# Mutations in a minibinder against an archaeal acylphosphatase

The target was an acylphosphatase from Euryarchaeota, and the site lay along one of its helices, where nonpolar and charged side chains sat together. The binder was a helical miniprotein of 70 residues. All structures and binding outcomes were computed predictions, not measurements.

Target sequence: MEEHREEWETPLPGGAPAAQGSMVKTIEIRISGKVQRVGMRNCIRTLAGRLNIRGEVMNLPDGTVYALATGDPIVLEKFVSMIYSCPRAVIRDLDIRDHRLLTFPDFQVKRIE

Starting binder: QSFPDLLLEQWRVYMRRLREAIRRGASKKELEAIREEHKREFKERARAAGHEEELDSPYGRELIDIMFSQ

Computed backbone of the complex, before any changes:
């Protein structure tokens, strides 16, 4: 009987090694307010580059900014926090939802075509 | 308290100290001292909580650098 063939399921003090070494997730971010034509997409791209966050950001026709971001869950917390510091933008609402995992080669400003 | 939770907690304290120092015109040398102080304090807390293995891992070292970078 090979009851012990499973990977680590219960974290030891200090968490599971696999969770720390390889854990990434993707979040979906929707930003409303005075957030278009104020340099926000470039600000977000710059923040992502500094934090090794992959993904994309774009303006939507409804006046919001939309982003997908993939990275370490802890680093994503810092990333979201720093978005509030983007100059000239006035954020009314910033909605975050978990998304299925997506991989990106870099972080790009995209346009709806 | 988990390694990620401890790190986030320390990072939030660090950010409050950093913003206050910037507002009062602290020098670049002083800002670096604040950064090193909070990194050291985090490592002490993480060791006390039993997270030595994560601290010494490539994951832990990289994460600390990312969270305390400016």
């Amino acid at each position: 009987m090979e009851e012990h063939r499973e990977e680590w399921e219960t974290p030891l003090p200090g968490g599971a090694p696999a969770a720390q070494g390889s854990m990434v997730k993707t979040i979906e971010i929707r930003i409303s307010g005075k957030v278009q034509r104020v340099g926000m997409r470039n600000c977000i791209r710059t923040l992502a580059g500094r934090l090794n966050i992959r993904g994309e950001v774009m303006n939507l026709p409804d006046g919001t900014v939309y982003a997908l971001a993939t990275g370490d869950p802890i680093v994503l917390e810092k990333f979201v926090s720093m978005i509030y510091s983007c100059p000239r933008a006035v954020i009314r609402d910033l909605d975050i939802r978990d998304h299925r995992l997506l991989t990106f080669p870099d972080f790009q400003v995209k346009r709806i075509e | 308290q988990s390694f990620p939770d401890l790190l986030l907690e320390q990072w939030r304290v660090y950010m409050r100290r950093l913003r206050e120092a910037i507002r009062r015109g602290a020098s670049k040398k002083e800002l670096e001292a604040i950064r090193e102080e909070h990194k050291r304090e985090f490592k002490e807390r993480a060791r006390a909580a039993g997270h030595e293995e994560e601290l010494d891992s490539p994951y832990g070292r990289e994460l600390i650098d990312i969270m305390f970078s400016q």

Initially, binder helix 1 placed P4 against target I74, L8 against I74 and E77, and W11 against K78. From binder helix 4, L63, I66 and M67 together covered target I74, V75 and K78, while binder I66, M67 and S69 made backbone hydrogen bonds to K78. Each candidate was compared with its parent sequence, the best design up to that point.

## M67W

Against the target, the M67W variant was predicted to perform worse than the parent sequence. Binder M67 had lain across target I74, V75 and K78, whereas the variant could not be placed reliably. A rigid indole may have fitted this surface less well than flexible methionine.

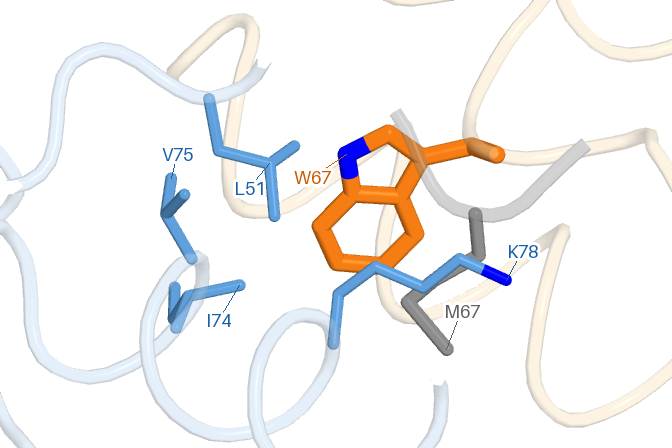
Binder M67W near target L51, I74, V75 and K78, with the old side chain gray, the new one orange and target residues blue. Throughout, dashed lines are the polar contacts of just the one model drawn; the description keeps to bonds found in a majority of the models.

## R12N, E54T and M67V

For R12N, E54T and M67V, predicted binding was lower. Binder R12 had only grazed target E77, and E54 in helix 3 had no lasting contact. The candidate's position was uncertain. Valine may have lacked the reach of M67, although its effect was not isolated.

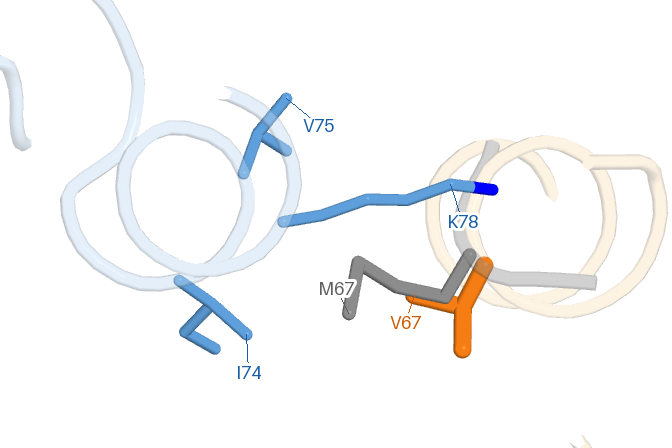
Binder M67V, overlaid on the parent pose, with target I74, V75 and K78.

## L63P

For the binder carrying L63P, modelled association was disfavored relative to the parent sequence. Binder L63 had rested on target I74, and no dependable complex emerged after the change. Proline lacks a backbone amide hydrogen, so it may have distorted helix 4 besides removing a nonpolar contact.

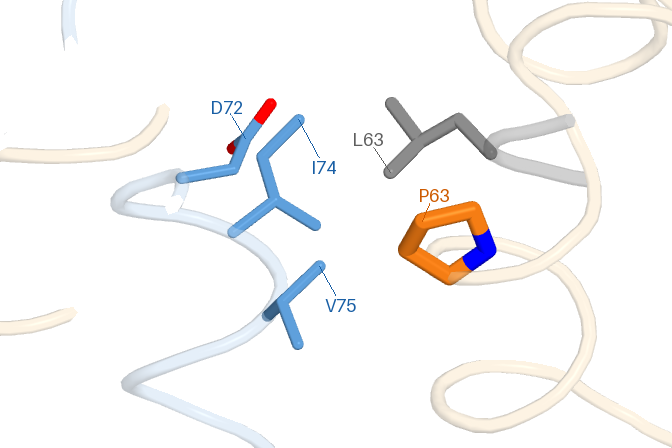
Binder L63P with target D72, I74 and V75.

## I66F

The I66F variant was predicted to perform worse than the parent sequence. Binder I66 had packed against target V75 and made a backbone hydrogen bond to K78. The new contacts could not be established, but the larger ring may have disturbed this close approach.

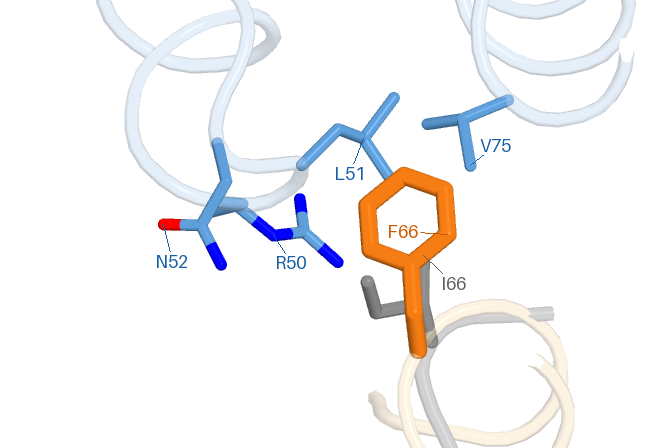
Binder I66F, overlaid on the parent pose, with target R50, L51, N52 and V75.

## Y59N and F68W

For Y59N with F68W, computed binding was lower. Binder Y59 in helix 4 had brushed target Q20, G21, D72 and I74, while binder loop residue F68 had no stable contact. The candidate lacked a clear binding mode, which those marginal contacts did not explain.

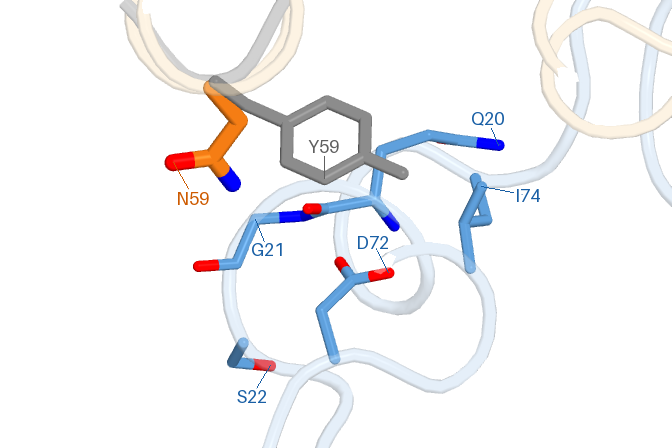
Binder Y59N, overlaid on the parent pose, with target Q20, G21, S22, D72 and I74.

## Y59R, M67L and S69D

With Y59R, M67L and S69D, predicted association was disfavored. Besides replacing the weakly engaged binder Y59, this candidate altered M67 and S69, both backbone hydrogen-bond partners of target K78. Its placement was unresolved, and the effects could not be separated.

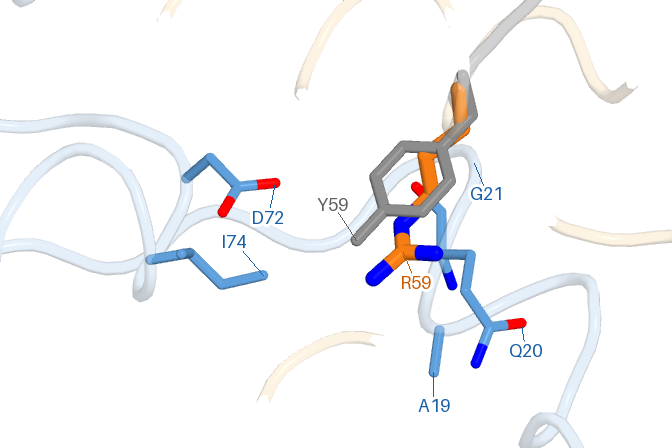
Binder Y59R, overlaid on the parent pose, with target A19, Q20, G21, D72 and I74.

## L8R, K39L and Y59L

The variant with L8R, K39L and Y59L was predicted to perform worse. Binder L8 had packed against target I74 and E77, whereas binder K39 in helix 2 and Y59 made little or no contact. No trustworthy arrangement resulted. A charge beside nonpolar I74 was one possible cause.

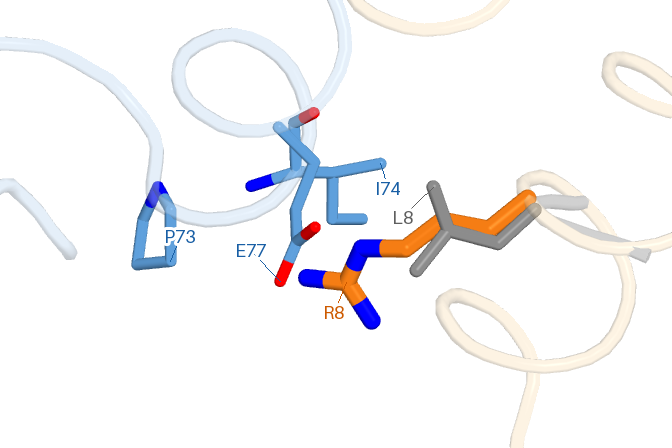
Binder L8R, overlaid on the parent pose, with target P73, I74 and E77.

## M67F

For M67F, predicted binding was lower. The methionine's packing on target I74, V75 and K78 gave way to an ill-defined interface. Together with M67W, this suggested that shape mattered here as well as hydrophobicity.

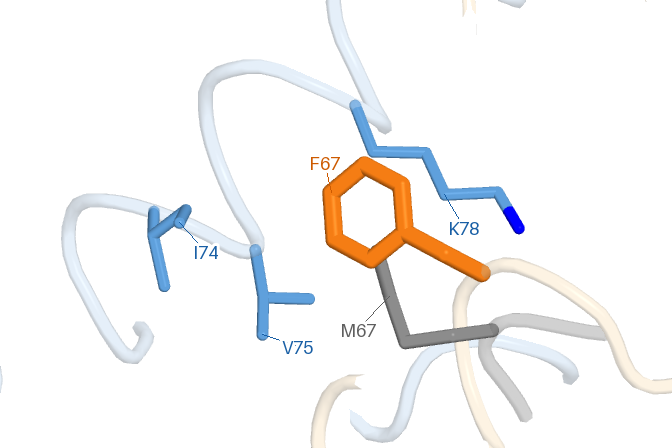
Binder M67F with target I74, V75 and K78.

## L8I, H51F and M67L

For the binder carrying L8I, H51F and M67L, modelled association was disfavored. Binder H51 in helix 3 had no persistent contact, but L8 and M67 both met target I74. Altered branching may have spoiled their fit, though the complex was too uncertain to tell. The starting design remained the parent sequence.

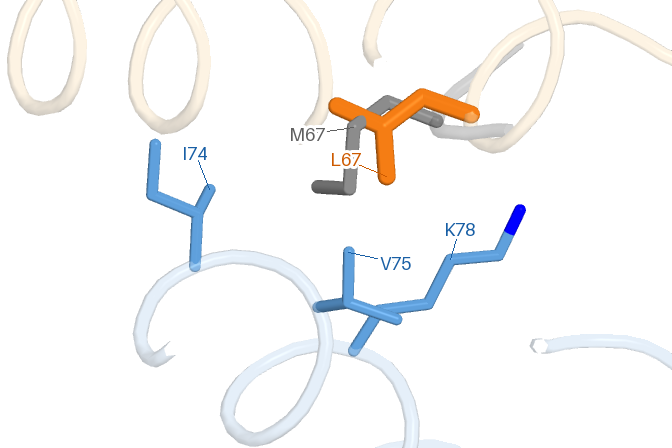
Binder M67L, overlaid on the parent pose, with target I74, V75 and K78.

## Y59R

Against the target, the Y59R variant was predicted to perform better than the parent sequence. Where tyrosine had made only glancing contacts, arginine formed a salt bridge with target D72, in a loop beside the nonpolar patch. This charge pair probably helped anchor helix 4, and Y59R was carried forward. The earlier loss with Y59R, M67L and S69D therefore appeared to stem from one or both accompanying mutations.

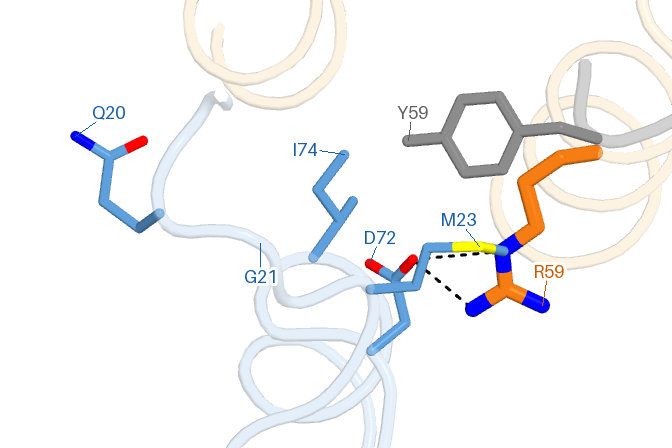
Binder Y59R with target Q20, G21, M23, D72 and I74.

## W11Q, R12H and R59N

For W11Q, R12H and R59N, predicted binding was far lower. In the new parent sequence, binder W11 lay against target K78 and S81, while binder R12 and R59 formed salt bridges with target E77 and D72, respectively. Removing the broad ring and both arginines plausibly explained why no well-defined complex remained.

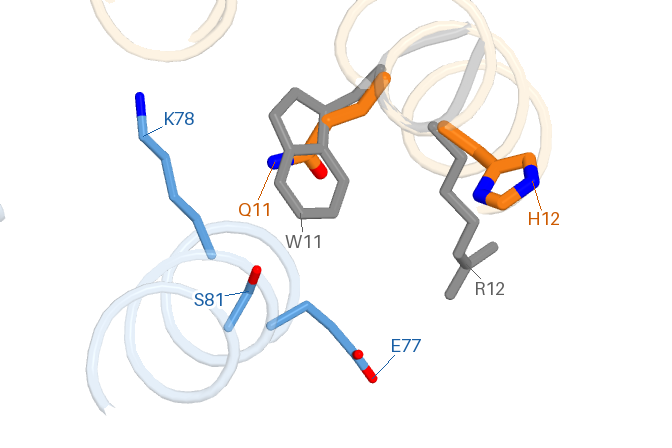
Binder W11Q and R12H, overlaid on the parent pose, with target E77, K78 and S81.

## P4I, L7P and R12F

With P4I, L7P and R12F, computed association was strongly disfavored. Binder P4 and L7 had both contacted target I74, and the candidate had no reliable orientation. Proline at position 7 may have disrupted helix 1, and phenylalanine could not replace the salt bridge to target E77.

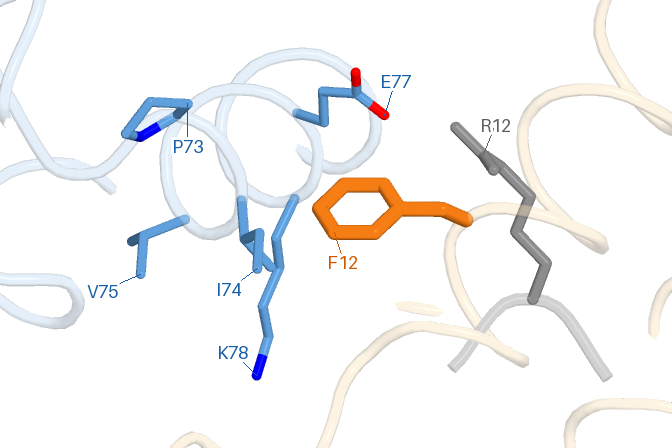
Binder R12F with target P73, I74, V75, E77 and K78.

## R12N, R59W and S69Q

The variant with R12N, R59W and S69Q was predicted to perform far worse. It removed the charged partners of target E77 and D72 and replaced a serine hydrogen-bonded to target K78. Its contacts were indeterminate, and any of these changes could have contributed.

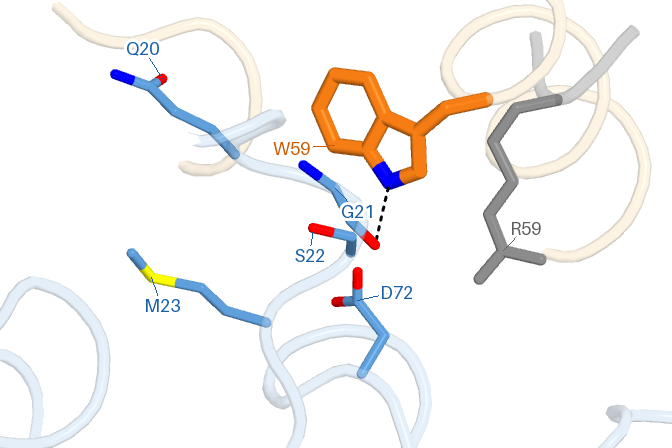
Binder R59W with target Q20, G21, S22, M23 and D72.

## I22K and R59W

For I22K with R59W, modelled binding was lower. Binder position 22 had no lasting contact in either form. In a shifted pose, binder W59 packed against target W8 and G21 and hydrogen-bonded to the G21 backbone. These gains apparently did not offset the losses at target D72, namely the salt bridge and packing by binder L63.

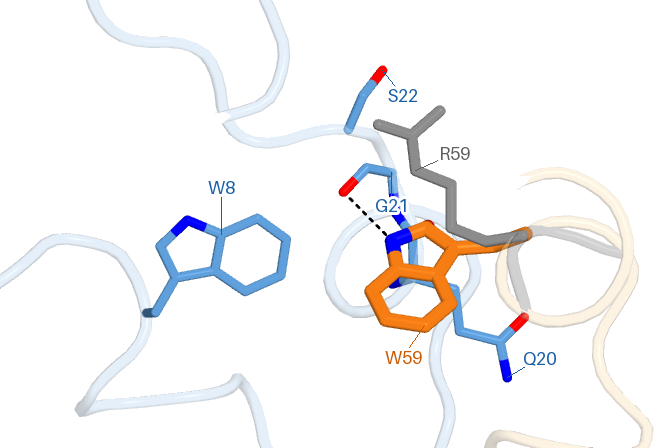
Binder R59W, with the parent overlaid on the new pose, near target W8, Q20, G21 and S22.

## M67F in the Y59R background

For the binder carrying M67F, predicted association was strongly disfavored. Binder M67 had rested on target I74 and K78, and phenylalanine again left the docking uncertain. The presence of R59 evidently did not make a ring acceptable here.

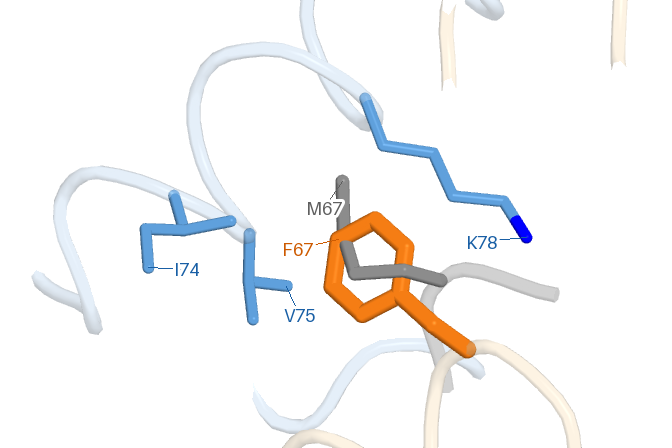
Binder M67F, overlaid on the parent pose, with target I74, V75 and K78.

## E62S and Q70P

The variant with E62S and Q70P was predicted to perform far better than the parent sequence. Neither binder position, in helix 4 and at the C terminus, held a steady target contact before or after, so contacts did not explain the gain. Reduced negative charge or a stiffer tail might have helped. Both mutations were carried forward.

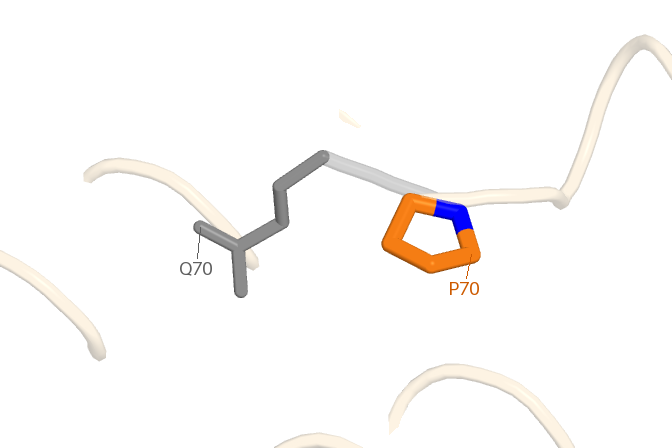
Binder Q70P, with no target residue close enough to be drawn.

## L7R

For L7R, computed binding was far lower. Binder L7 had packed against target I74, and the arginine variant could not be positioned with confidence. This single mutation suggested that the patch needed a nonpolar partner and tolerated a long, charged one poorly.

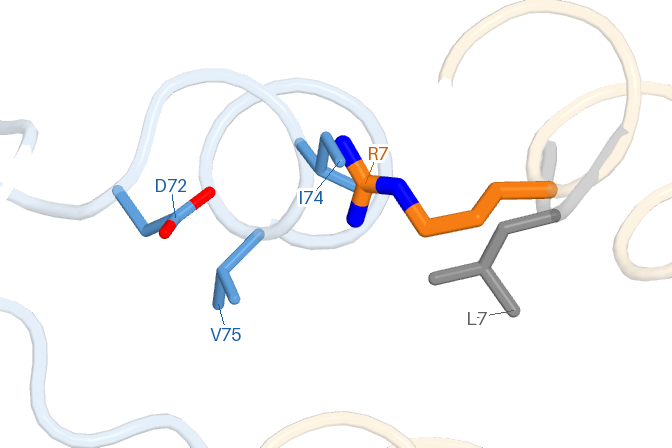
Binder L7R, overlaid on the parent pose, with target D72, I74 and V75.

## P58I and R59K

With P58I and R59K, modelled association was strongly disfavored. Binder K59 kept the salt bridge to target D72 but lacked the packing that arginine made on target M23. Charge alone may have been insufficient. However, P58I could also have altered helix 4, although neither residue at that position steadily touched the target.

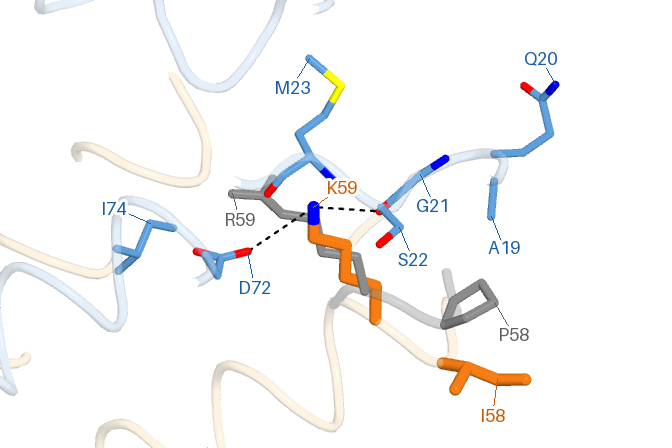
Binder R59K and P58I with target A19, Q20, G21, S22, M23, D72 and I74.

## P4G, L7I and E52Q

The variant with P4G, L7I and E52Q was predicted to perform better. Binder I7 preserved the nonpolar packing on target I74, G4 only skimmed that residue where proline had packed, and position 52 in helix 3 remained without stable contact. No new interaction accounted for the gain, and the mutations were kept together.

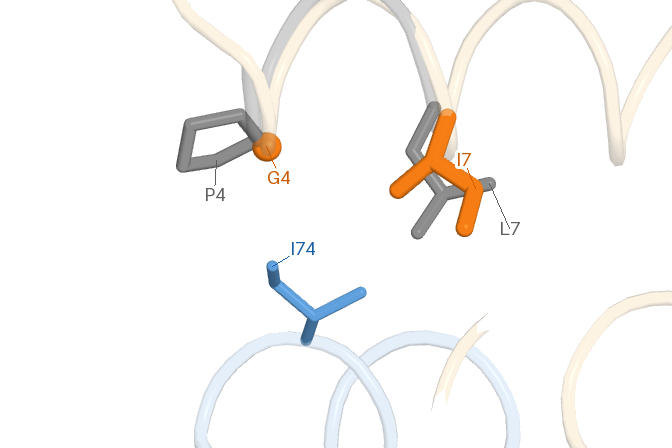
Binder L7I and P4G with target I74.

## What the predictions favored

The best design carried P4G, L7I, E52Q, Y59R, E62S and Q70P, and was predicted to bind far better than the starting binder.

Final sequence: QSFGDLILEQWRVYMRRLREAIRRGASKKELEAIREEHKREFKERARAAGHQEELDSPRGRSLIDIMFSP

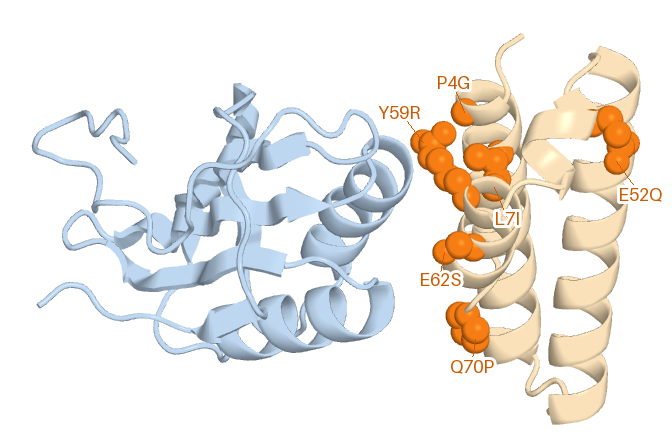
The final complex, with the target pale blue, the binder pale orange and side chains that differ from the start as orange spheres.

The predictions favored aliphatic side chains around target I74 and V75, supplied by binder I7, L8, L63, I66 and M67, with flexible methionine preferred at position 67. Binder W11 laid a broad ring against target K78 and S81, and binder I66, M67 and S69 held K78 through backbone hydrogen bonds. At binder position 59, arginine was favored, pairing with target D72 while packing on M23. E62S and Q70P helped as a pair without evident contacts.

The changes to avoid were aromatic rings at binder positions 66 and 67, proline at 63 and arginine at 7. Every candidate that replaced binder L8, W11, R12 or R59 also had weaker predicted binding, although those replacements were tested only alongside other mutations.